# Substitutions in a minibinder against a Tctex-1 family protein

The target was a Tctex-1 family protein from Parabasalia.

Target sequence: MSAPKFETDAVRSITDQSIQSTLNNQVYDHSAVNKWSSEILEMTLRTLCERFPAYKFVSQCLILQKAGGGLHVSSSCYWDSNSDGMVTVRWENESMHCIVSIYGLAVQ

Starting binder sequence: QKRKPPKVEIEYEIPPGADYFIEVAAINRKGKLTLGKPAEKKGLSIKEANAELPKMVAEAAEEEEEEEQ

The two are predicted to dock like this:
Amino acid sequence: MSAPKFETDAVRSITDQSIQSTLNNQVYDHSAVNKWSSEILEMTLRTLCERFPAYKFVSQCLILQKAGGGLHVSSSCYWDSNSDGMVTVRWENESMHCIVSIYGLAVQ
Amino acid sequence: QKRKPPKVEIEYEIPPGADYFIEVAAINRKGKLTLGKPAEKKGLSIKEANAELPKMVAEAAEEEEEEEQ
């Protein structure tokens, strides 16, 4: 039985769809951002759990108001297993950035 | 299956004064969702919120699930 493979493109697509469904046509609103974040995380993680049963997932969601200046993101990971993987999805519109990172931890 | 937690780091350079919200969540194979403490401009700093990420990754990696009926 071969080890599971982290399907980076599928994870990215699922995550992007969750961001789009939550943030499309929205303008940054700090009173709403907690609900948006929870929705993105829950939708993404539940879909990933259903699609990739050999994995546990951790995800971080940042929603950031555009205020001039740029956003810089840097990341590093040292994996214990060749089956583990990570993807970072960046999304933006005119008023905000959304960065969602996904970490897949293979089990079995 | 037992495993060692991977080492993960992520760093954000955010413009001064920008509002933000950052949150970490985890899901196990049985679909149990766990939320970490969020951070925003007021309250926890983004540096403190970033400490939640490696902690939750380690907890997820060390979690063992029982196979029962």
């Amino acid at each position: 039985m071969s080890a599971p493979k982290f399907e980076t493109d599928a994870v990215r697509s699922i995550t992007d769809q969750s961001i789009q469904s939550t943030l499309n046509n929205q303008v940054y609103d700090h009173s709403a951002v907690n609900k948006w974040s929870s929705e993105i995380l829950e939708m993404t993680l539940r879909t990933l759990c259903e699609r990739f049963p050999a994995y546990k997932f951790v995800s971080q969601c940042l929603i950031l108001q555009k205020a001039g200046g740029g956003l810089h993101v840097s990341s590093s990971c040292y994996w214990d297993s060749n089956s583990d993987g990570m993807v970072t999805v960046r999304w933006e519109n005119e008023s905000m950035h959304c960065i969602v990172s996904i970490y897949g931890l293979a089990v079995q | 299956q037992k495993r060692k937690p991977p080492k993960v780091e992520i760093e954000y350079e955010i413009p001064p004064g920008a509002d933000y919200f950052i949150e970490v969540a985890a899901i196990n194979r049985k679909g149990k969702l766990t939320l970490g403490k969020p951070a925003e401009k007021k309250g926890l700093s983004i540096k403190e919120a970033n400490a939640e990420l490696p902690k939750m990754v380690a907890e997820a990696a060390e979690e063992e699930e029982e196979e029962e009926q």

All structures and effects on binding described here were computed, not measured.

## 1. Binder Glu11 and Ile27

The first variant put glutamine in place of Glu11 and tyrosine in place of Ile27, both in strands. Glu11 paired through its backbone with target Ser74, while Ile27 lay against target Leu45, Arg46, Cys49 and Phe57.

It scored below the starting design, which remained the baseline. Gln11 kept the pairing. Tyr27 hydrogen-bonded to target Glu42 but lost its packing on Phe57, so the ring may have fitted this largely hydrophobic patch poorly.

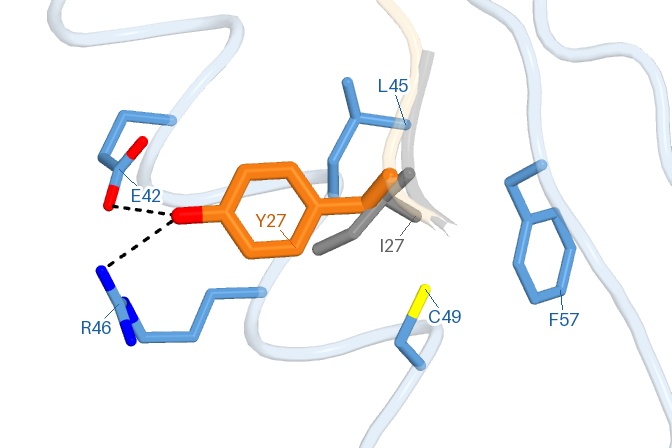
Tyrosine (orange) in place of binder Ile27 (gray), with target Glu42, Leu45, Arg46, Cys49 and Phe57 in blue. These views use one predicted model apiece and draw its polar contacts as dashes; the description keeps to bonds found in a majority of the models.

## 2. Binder Arg29 and Leu53

Glutamate went in place of Arg29, a loop residue touching target Val107, and tyrosine in place of Leu53, a helix residue against target Gln60 and Tyr103.

The prediction was about level, and the baseline stood. Glu29 still touched Val107. Tyr53 left Tyr103 but added target Val58, Ser59 and Ser101, while binder Ile10 lost its packing. These changes may have cancelled out.

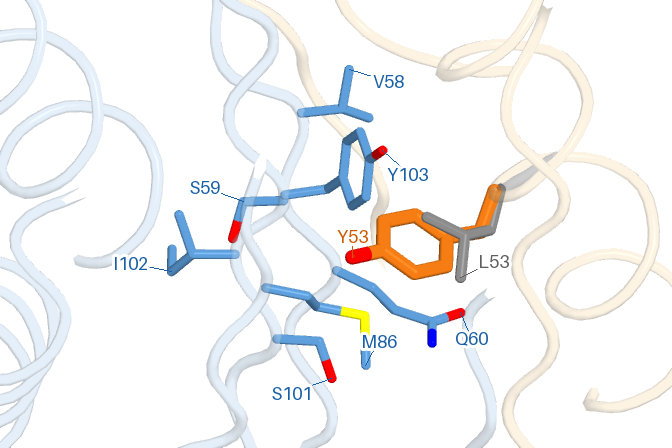
Tyrosine in place of binder Leu53, near target Val58, Ser59, Gln60, Ser101 and Tyr103.

## 3. Binder Glu9 and Glu23

This variant had phenylalanine in place of Glu9 and glutamine in place of Glu23. Glu9 paired with target Ser76, and Glu23's side chain hydrogen-bonded to helical target residues Ser37 and Ser38.

With no clear predicted change, neither was kept. Phe9 made only the same backbone pairing. Gln23 retained the Ser37 bond, suggesting that an amide of equal length could partly stand in for the acid.

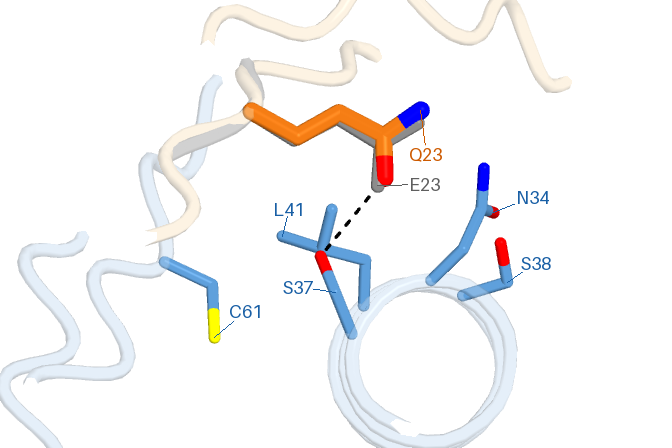
Glutamine in place of binder Glu23, beside target Ser37, Ser38 and Leu41.

## 4. Binder Glu11 and Ala18

Valine was tried in place of Glu11, the partner of target Ser74, with asparagine in place of Ala18, a loop residue that only grazed the target.

The variant scored about even and was set aside. Val11 preserved the pairing. Asn18 reached target Leu64 and Ala67 and bonded to Gln65's backbone, but binder Asp19 lost contacts next door, perhaps offsetting this.

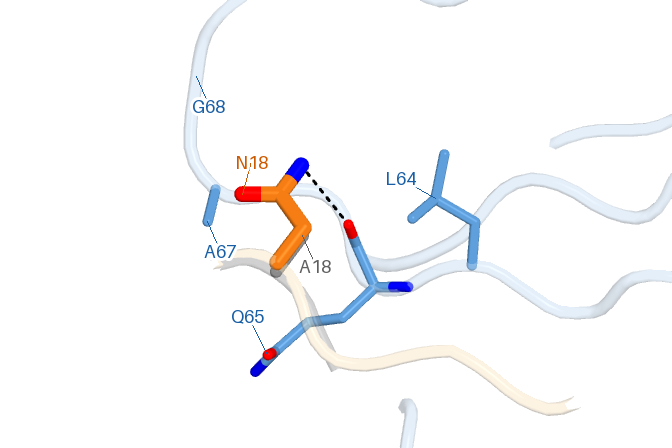
Asparagine in place of binder Ala18, near target Leu64, Gln65 and Ala67.

## 5. Binder Asp19 and Asn28

Here tyrosine went in place of Asp19, whose loop rested on target Tyr28, His30 and Gln65, and glutamine in place of Asn28, which touched target Lys56.

A predicted loss left the baseline unchanged. Tyr19 kept the packing, but the backbone bonds from binder positions 19 and 20 to target Tyr28 disappeared, and Gln28 hardly reached Lys56. Either substitution could have been responsible.

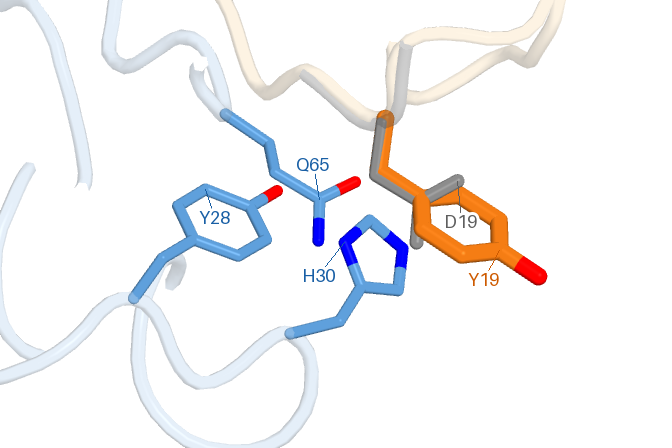
Tyrosine in place of binder Asp19, with target Tyr28, His30 and Gln65.

## 6. Binder Tyr20 and Phe21

The second strand received tryptophan in place of Tyr20 and tyrosine in place of Phe21. Tyr20 touched target Leu62 and Leu64, while Phe21 faced target Val33, Asn34 and Ser37.

This variant came out ahead in the prediction, and both substitutions entered the baseline. The contacts did not explain why: Trp20 touched only Leu64, and Tyr21 had the same partners as before. Tyrosine's hydroxyl might have suited that partly polar surface.

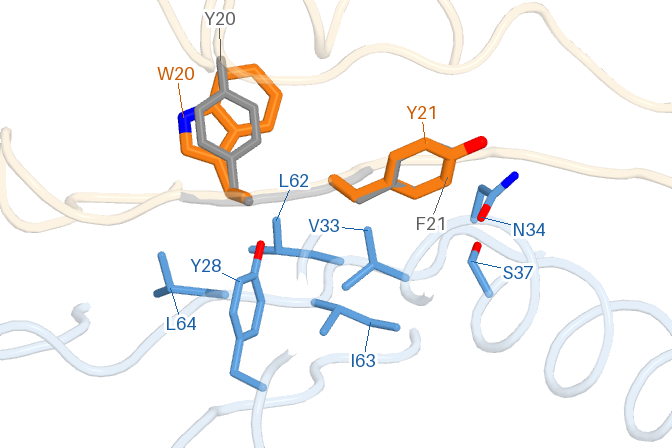
Tryptophan and tyrosine in place of binder Tyr20 and Phe21, near target Val33, Asn34, Ser37, Leu62 and Leu64.

## 7. Binder Pro6 and Glu40

Two loops changed, with asparagine in place of Pro6 and glutamine in place of Glu40. Pro6 nestled against target Trp79 and Leu105, and Glu40 hydrogen-bonded to target His30.

The pair scored below the baseline and was dropped. Asn6 exchanged its hydrophobic contacts for hydrogen bonds to target Asp80 and Asp84, while Gln40 lost the His30 bond. Such exposed bonds compete with water and may not have repaid the lost packing.

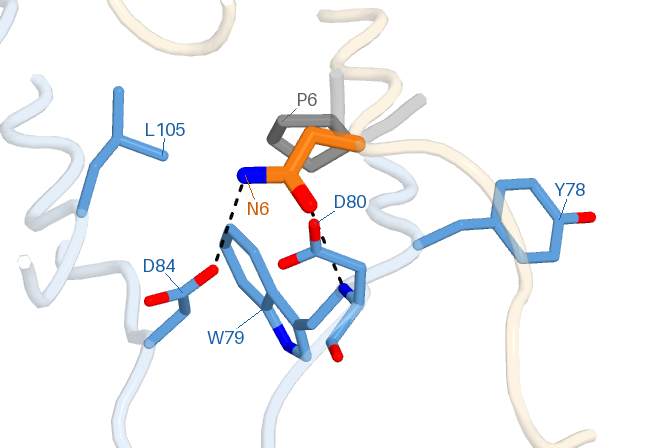
Asparagine in place of binder Pro6, among target Trp79, Asp80, Asp84 and Leu105.

## 8. Binder Pro6 and Ala25

Asparagine in place of Pro6, the neighbor of target Trp79 and Leu105, was now combined with leucine in place of Ala25, a strand residue against target Leu41.

It came out behind in the prediction and was discarded. Asn6 touched Trp79 but again missed Leu105. Leu25 added target Glu42 and Leu45, though binder Leu33 lost Leu45. Removing the proline was a plausible shared cause with variant 7, but was never tested alone.

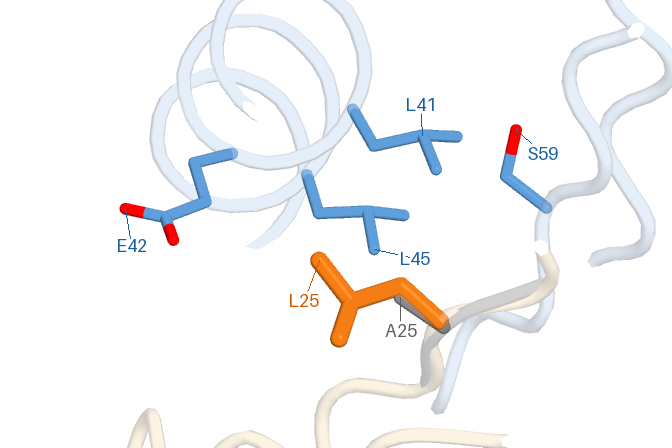
Leucine in place of binder Ala25, facing target Leu41, Glu42 and Leu45.

## 9. Binder Arg3 and Tyr21

Leucine went in place of both Arg3 and Tyr21. Arg3, in the N-terminal loop, formed a salt bridge with target Asp84, and Tyr21 covered target Val33, Asn34 and Ser37.

The result was a predicted loss, so the baseline held. Uncharged Leu3 could not form the salt bridge, and Leu21 no longer reached Ser37. Either could have mattered.

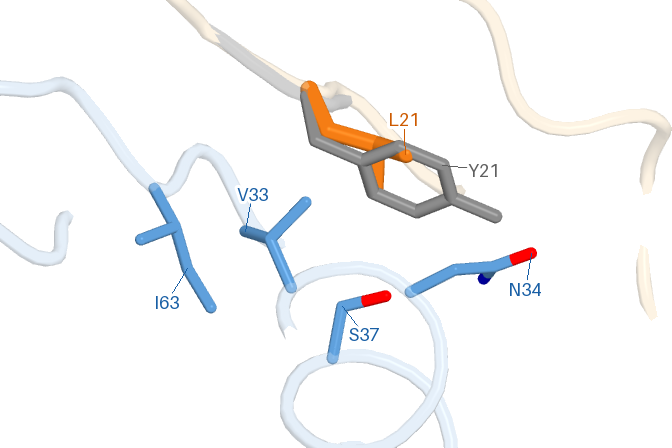
Leucine in place of binder Tyr21, by target Val33, Asn34 and Ser37.

## 10. Binder Glu11 and Gly31

Next came tyrosine in place of Glu11, paired with target Ser74, and glutamine in place of Gly31, a third-strand residue that brushed target Arg46 and Cys49.

The prediction hardly moved, and neither was retained. Tyr11 added no contacts. Gln31 hydrogen-bonded to Arg46 and packed against Cys49, while binder Glu40 lost its His30 bond. Fixing flexible polar side chains in position may have cost as much as it returned.

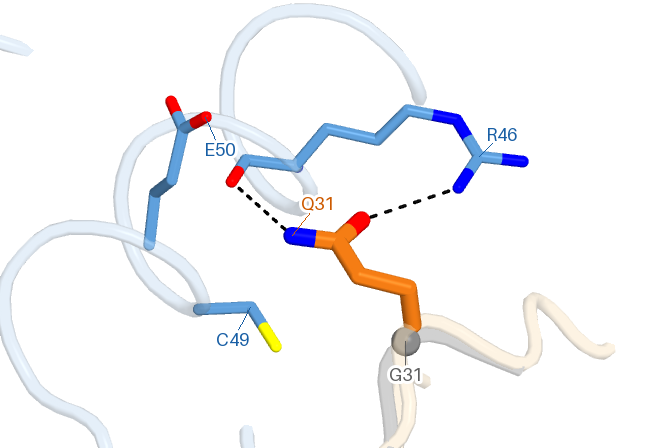
Glutamine in place of binder Gly31, near target Arg46 and Cys49.

## 11. Binder Tyr21 and Arg29

This variant carried lysine in place of both Tyr21, which lay on target Val33, Asn34 and Ser37, and Arg29, which touched target Val107 and bonded to Pro53's backbone.

It scored below the baseline and went no further. Lys21 bonded to Asn34 but lost Ser37, and Lys29 lost the Pro53 bond. Together with variant 9, this hinted that a broad ring covered the target's helix best.

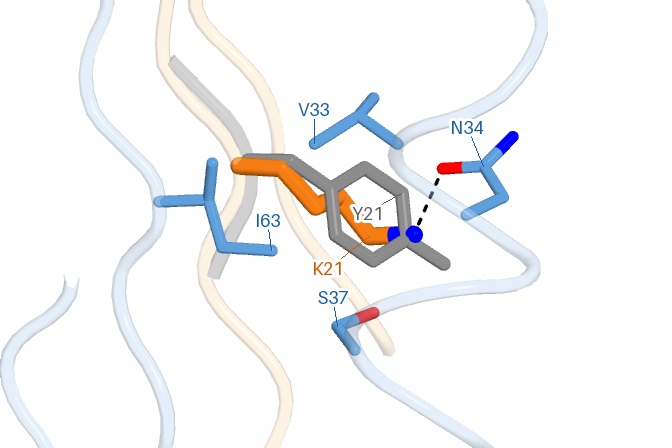
Lysine in place of binder Tyr21, alongside target Val33, Asn34 and Ser37.

## 12. Binder Lys7 and Val57

Phenylalanine went in place of Lys7, backbone-paired with target Tyr78, and isoleucine in place of Val57, a helix residue against target Val58.

A predicted draw kept the baseline as it was. Phe7 packed onto Tyr78 and Ile57 reached target Tyr103, but this extra contact was apparently too little to matter.

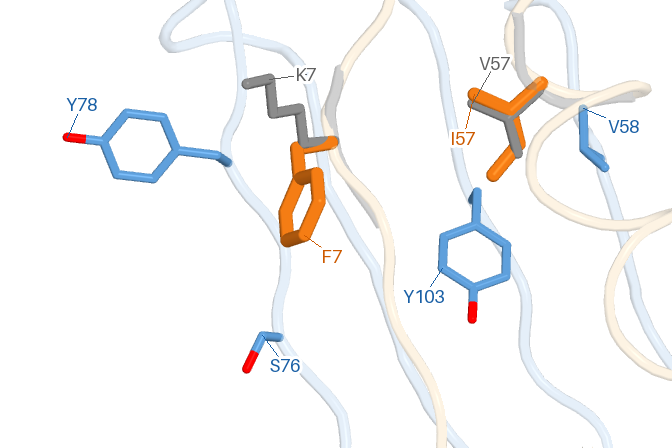
Phenylalanine and isoleucine in place of binder Lys7 and Val57, with target Val58, Tyr78 and Tyr103.

## 13. Binder Val8 and Glu23

Aspartate was put in place of both Val8 and Glu23. Val8 sat against target Cys77, Trp79 and Tyr103, while Glu23 bonded to target Ser37 and Ser38.

The variant fell behind in the prediction and was dropped. Asp8 bonded to Tyr103 but lost Trp79, and placed a charge on a hydrophobic surface. Asp23, one carbon shorter than glutamate, reached neither serine. Both were plausible penalties.

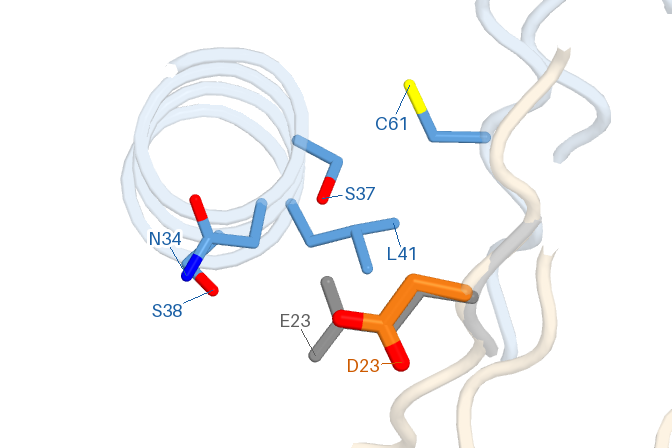
Aspartate in place of binder Glu23, near target Ser37, Ser38 and Leu41.

## 14. Binder Glu11 and Ala25

Serine went in place of Glu11, which met target Ser74 only through the backbone, and isoleucine in place of Ala25, which touched target Leu41.

A predicted gain made this the new baseline. Ser11 added a side-chain hydrogen bond to Ser74, and Ile25 extended to target Leu45 without costing binder Leu33 that contact, as happened in variant 8. Beta-branched isoleucine suits strands and probably filled the space well, though the credit could not be divided.

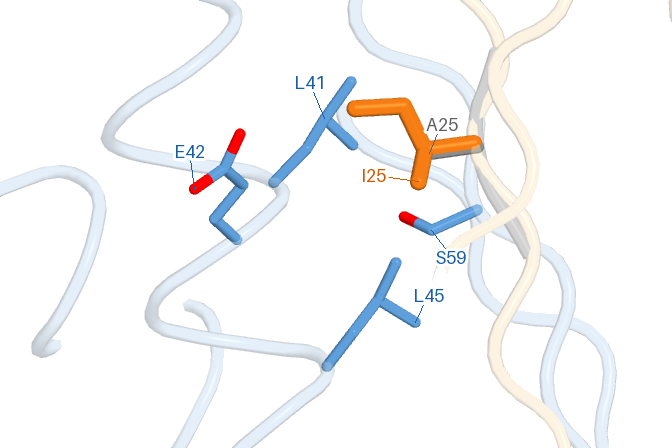
Isoleucine in place of binder Ala25, by target Leu41, Glu42 and Leu45.

## 15. Binder Lys7 and Glu68

Glutamate was tried in place of Lys7, paired with target Tyr78, and serine in place of Glu68, a tail residue with no lasting target contact.

It scored much like the baseline, which stayed. Glu7 kept the pairing and Ser68 remained free. The charge reversal was probably tolerated because position 7 worked through its backbone.

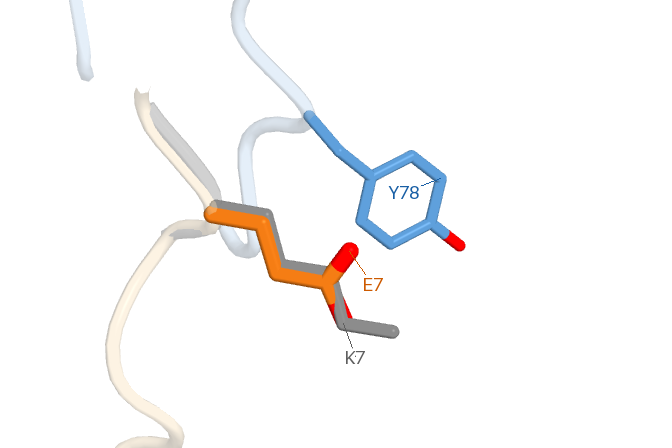
Glutamate in place of binder Lys7, next to target Tyr78.

## 16. Binder Glu13 and Glu68

Aspartate in place of Glu13, which paired with and packed against target His72, accompanied serine in place of the free tail residue Glu68.

Predicted binding was essentially unchanged, and neither was adopted. Asp13 kept both His72 contacts, so the extra length seemed unnecessary.

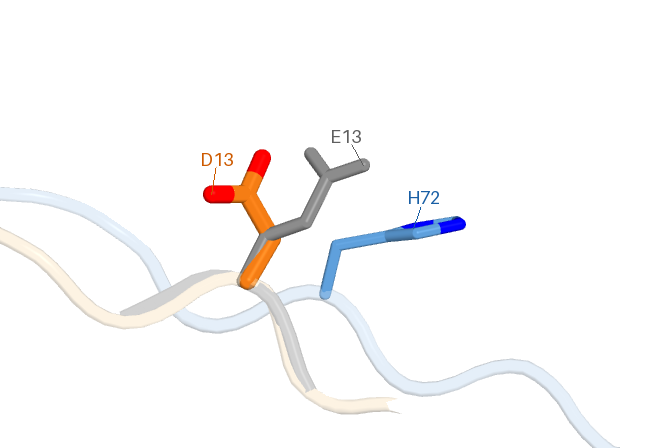
Aspartate in place of binder Glu13, beside target His72.

## 17. Binder Tyr21 and Glu23

Histidine went in place of Tyr21, which covered target Val33, Asn34 and Ser37, and leucine in place of Glu23, bonded to target Ser37 and Ser38.

The variant scored far below the baseline and was discarded. No reliable bound structure emerged, so its contacts were unknown. Leucine's side chain cannot hydrogen-bond and histidine is smaller than tyrosine, so both grips on the target's helix may have weakened together.

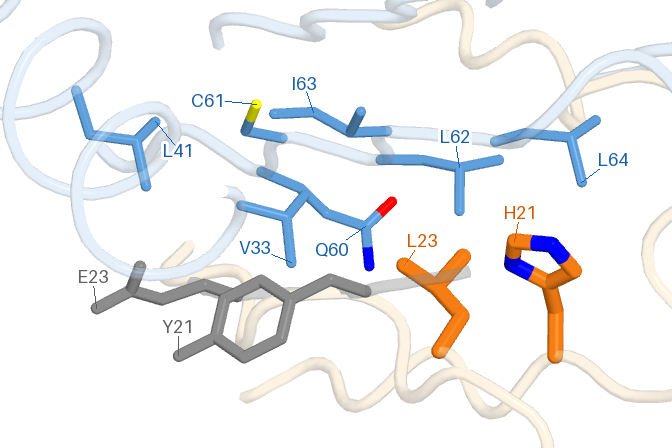
Histidine and leucine in place of binder Tyr21 and Glu23, laid onto the earlier design's pose near target Val33, Leu41, Cys61 and Ile63.

## 18. Binder Ile14 and Ile22

Methionine went in place of Ile14, a loop residue on target Leu64, and alanine in place of Ile22, a strand residue on target Gln60 and Leu62.

The predicted loss was large, and the baseline stood. Met14 touched both leucines, but Ala22 made scarcely any side-chain contact, and binder Asn50 lost its bond to Gln60. A cavity at position 22 was the likelier cause, although it was not isolated.

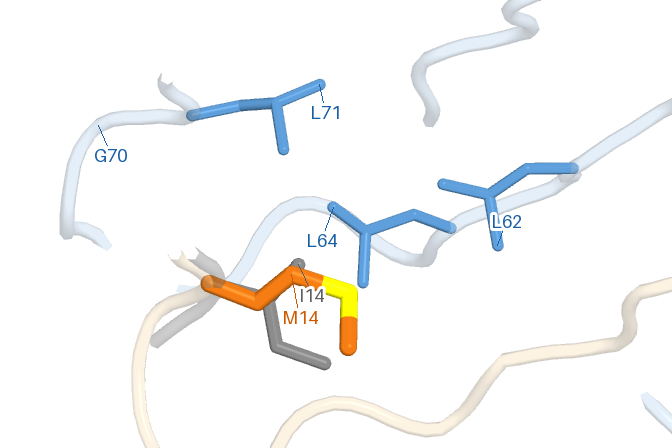
Methionine in place of binder Ile14, near target Leu62 and Leu64.

## The final design and what the target favored

The best design was variant 14, carrying Ser11, Trp20, Tyr21 and Ile25. It came out far ahead of the start in the prediction, with a confidently modelled interface.

Final binder sequence: QKRKPPKVEISYEIPPGADWYIEVIAINRKGKLTLGKPAEKKGLSIKEANAELPKMVAEAAEEEEEEEQ

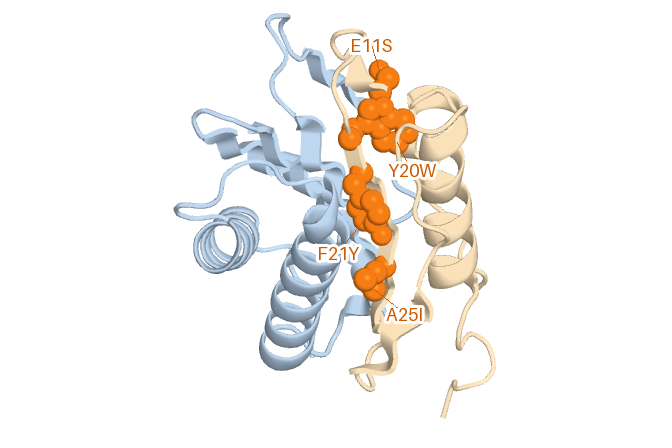
The final complex, with the target in pale blue, the binder in pale orange and the substituted side chains as orange spheres.

The predictions favored a binder whose two strands paired with target strands, through binder positions 7 to 13 and 21 to 27. Positions 7, 9 and 13 tolerated the substitutions tried, as did 11, where serine could add a bond to target Ser74.

Hydrophobic binder side chains carried much of the modelled interface: Pro6 and Val8 by target Trp79, Leu105 and Tyr103, Tyr12 and Ile22 on target Leu62, Trp20 on target Leu64, and Ile25 and Ile27 on the helix bearing target Leu45. Near target Ser37, the predictions favored tyrosine at binder position 21 and a polar side chain of glutamate's length at 23. Binder Arg3 supplied a salt bridge to target Asp84.

Since substitutions came in pairs, individual blame remained uncertain. Still, the predictions argued against polar residues at binder positions 6 and 8, leucine, lysine or histidine at 21, a small residue at 22, a short or nonpolar one at 23, and tyrosine at 27.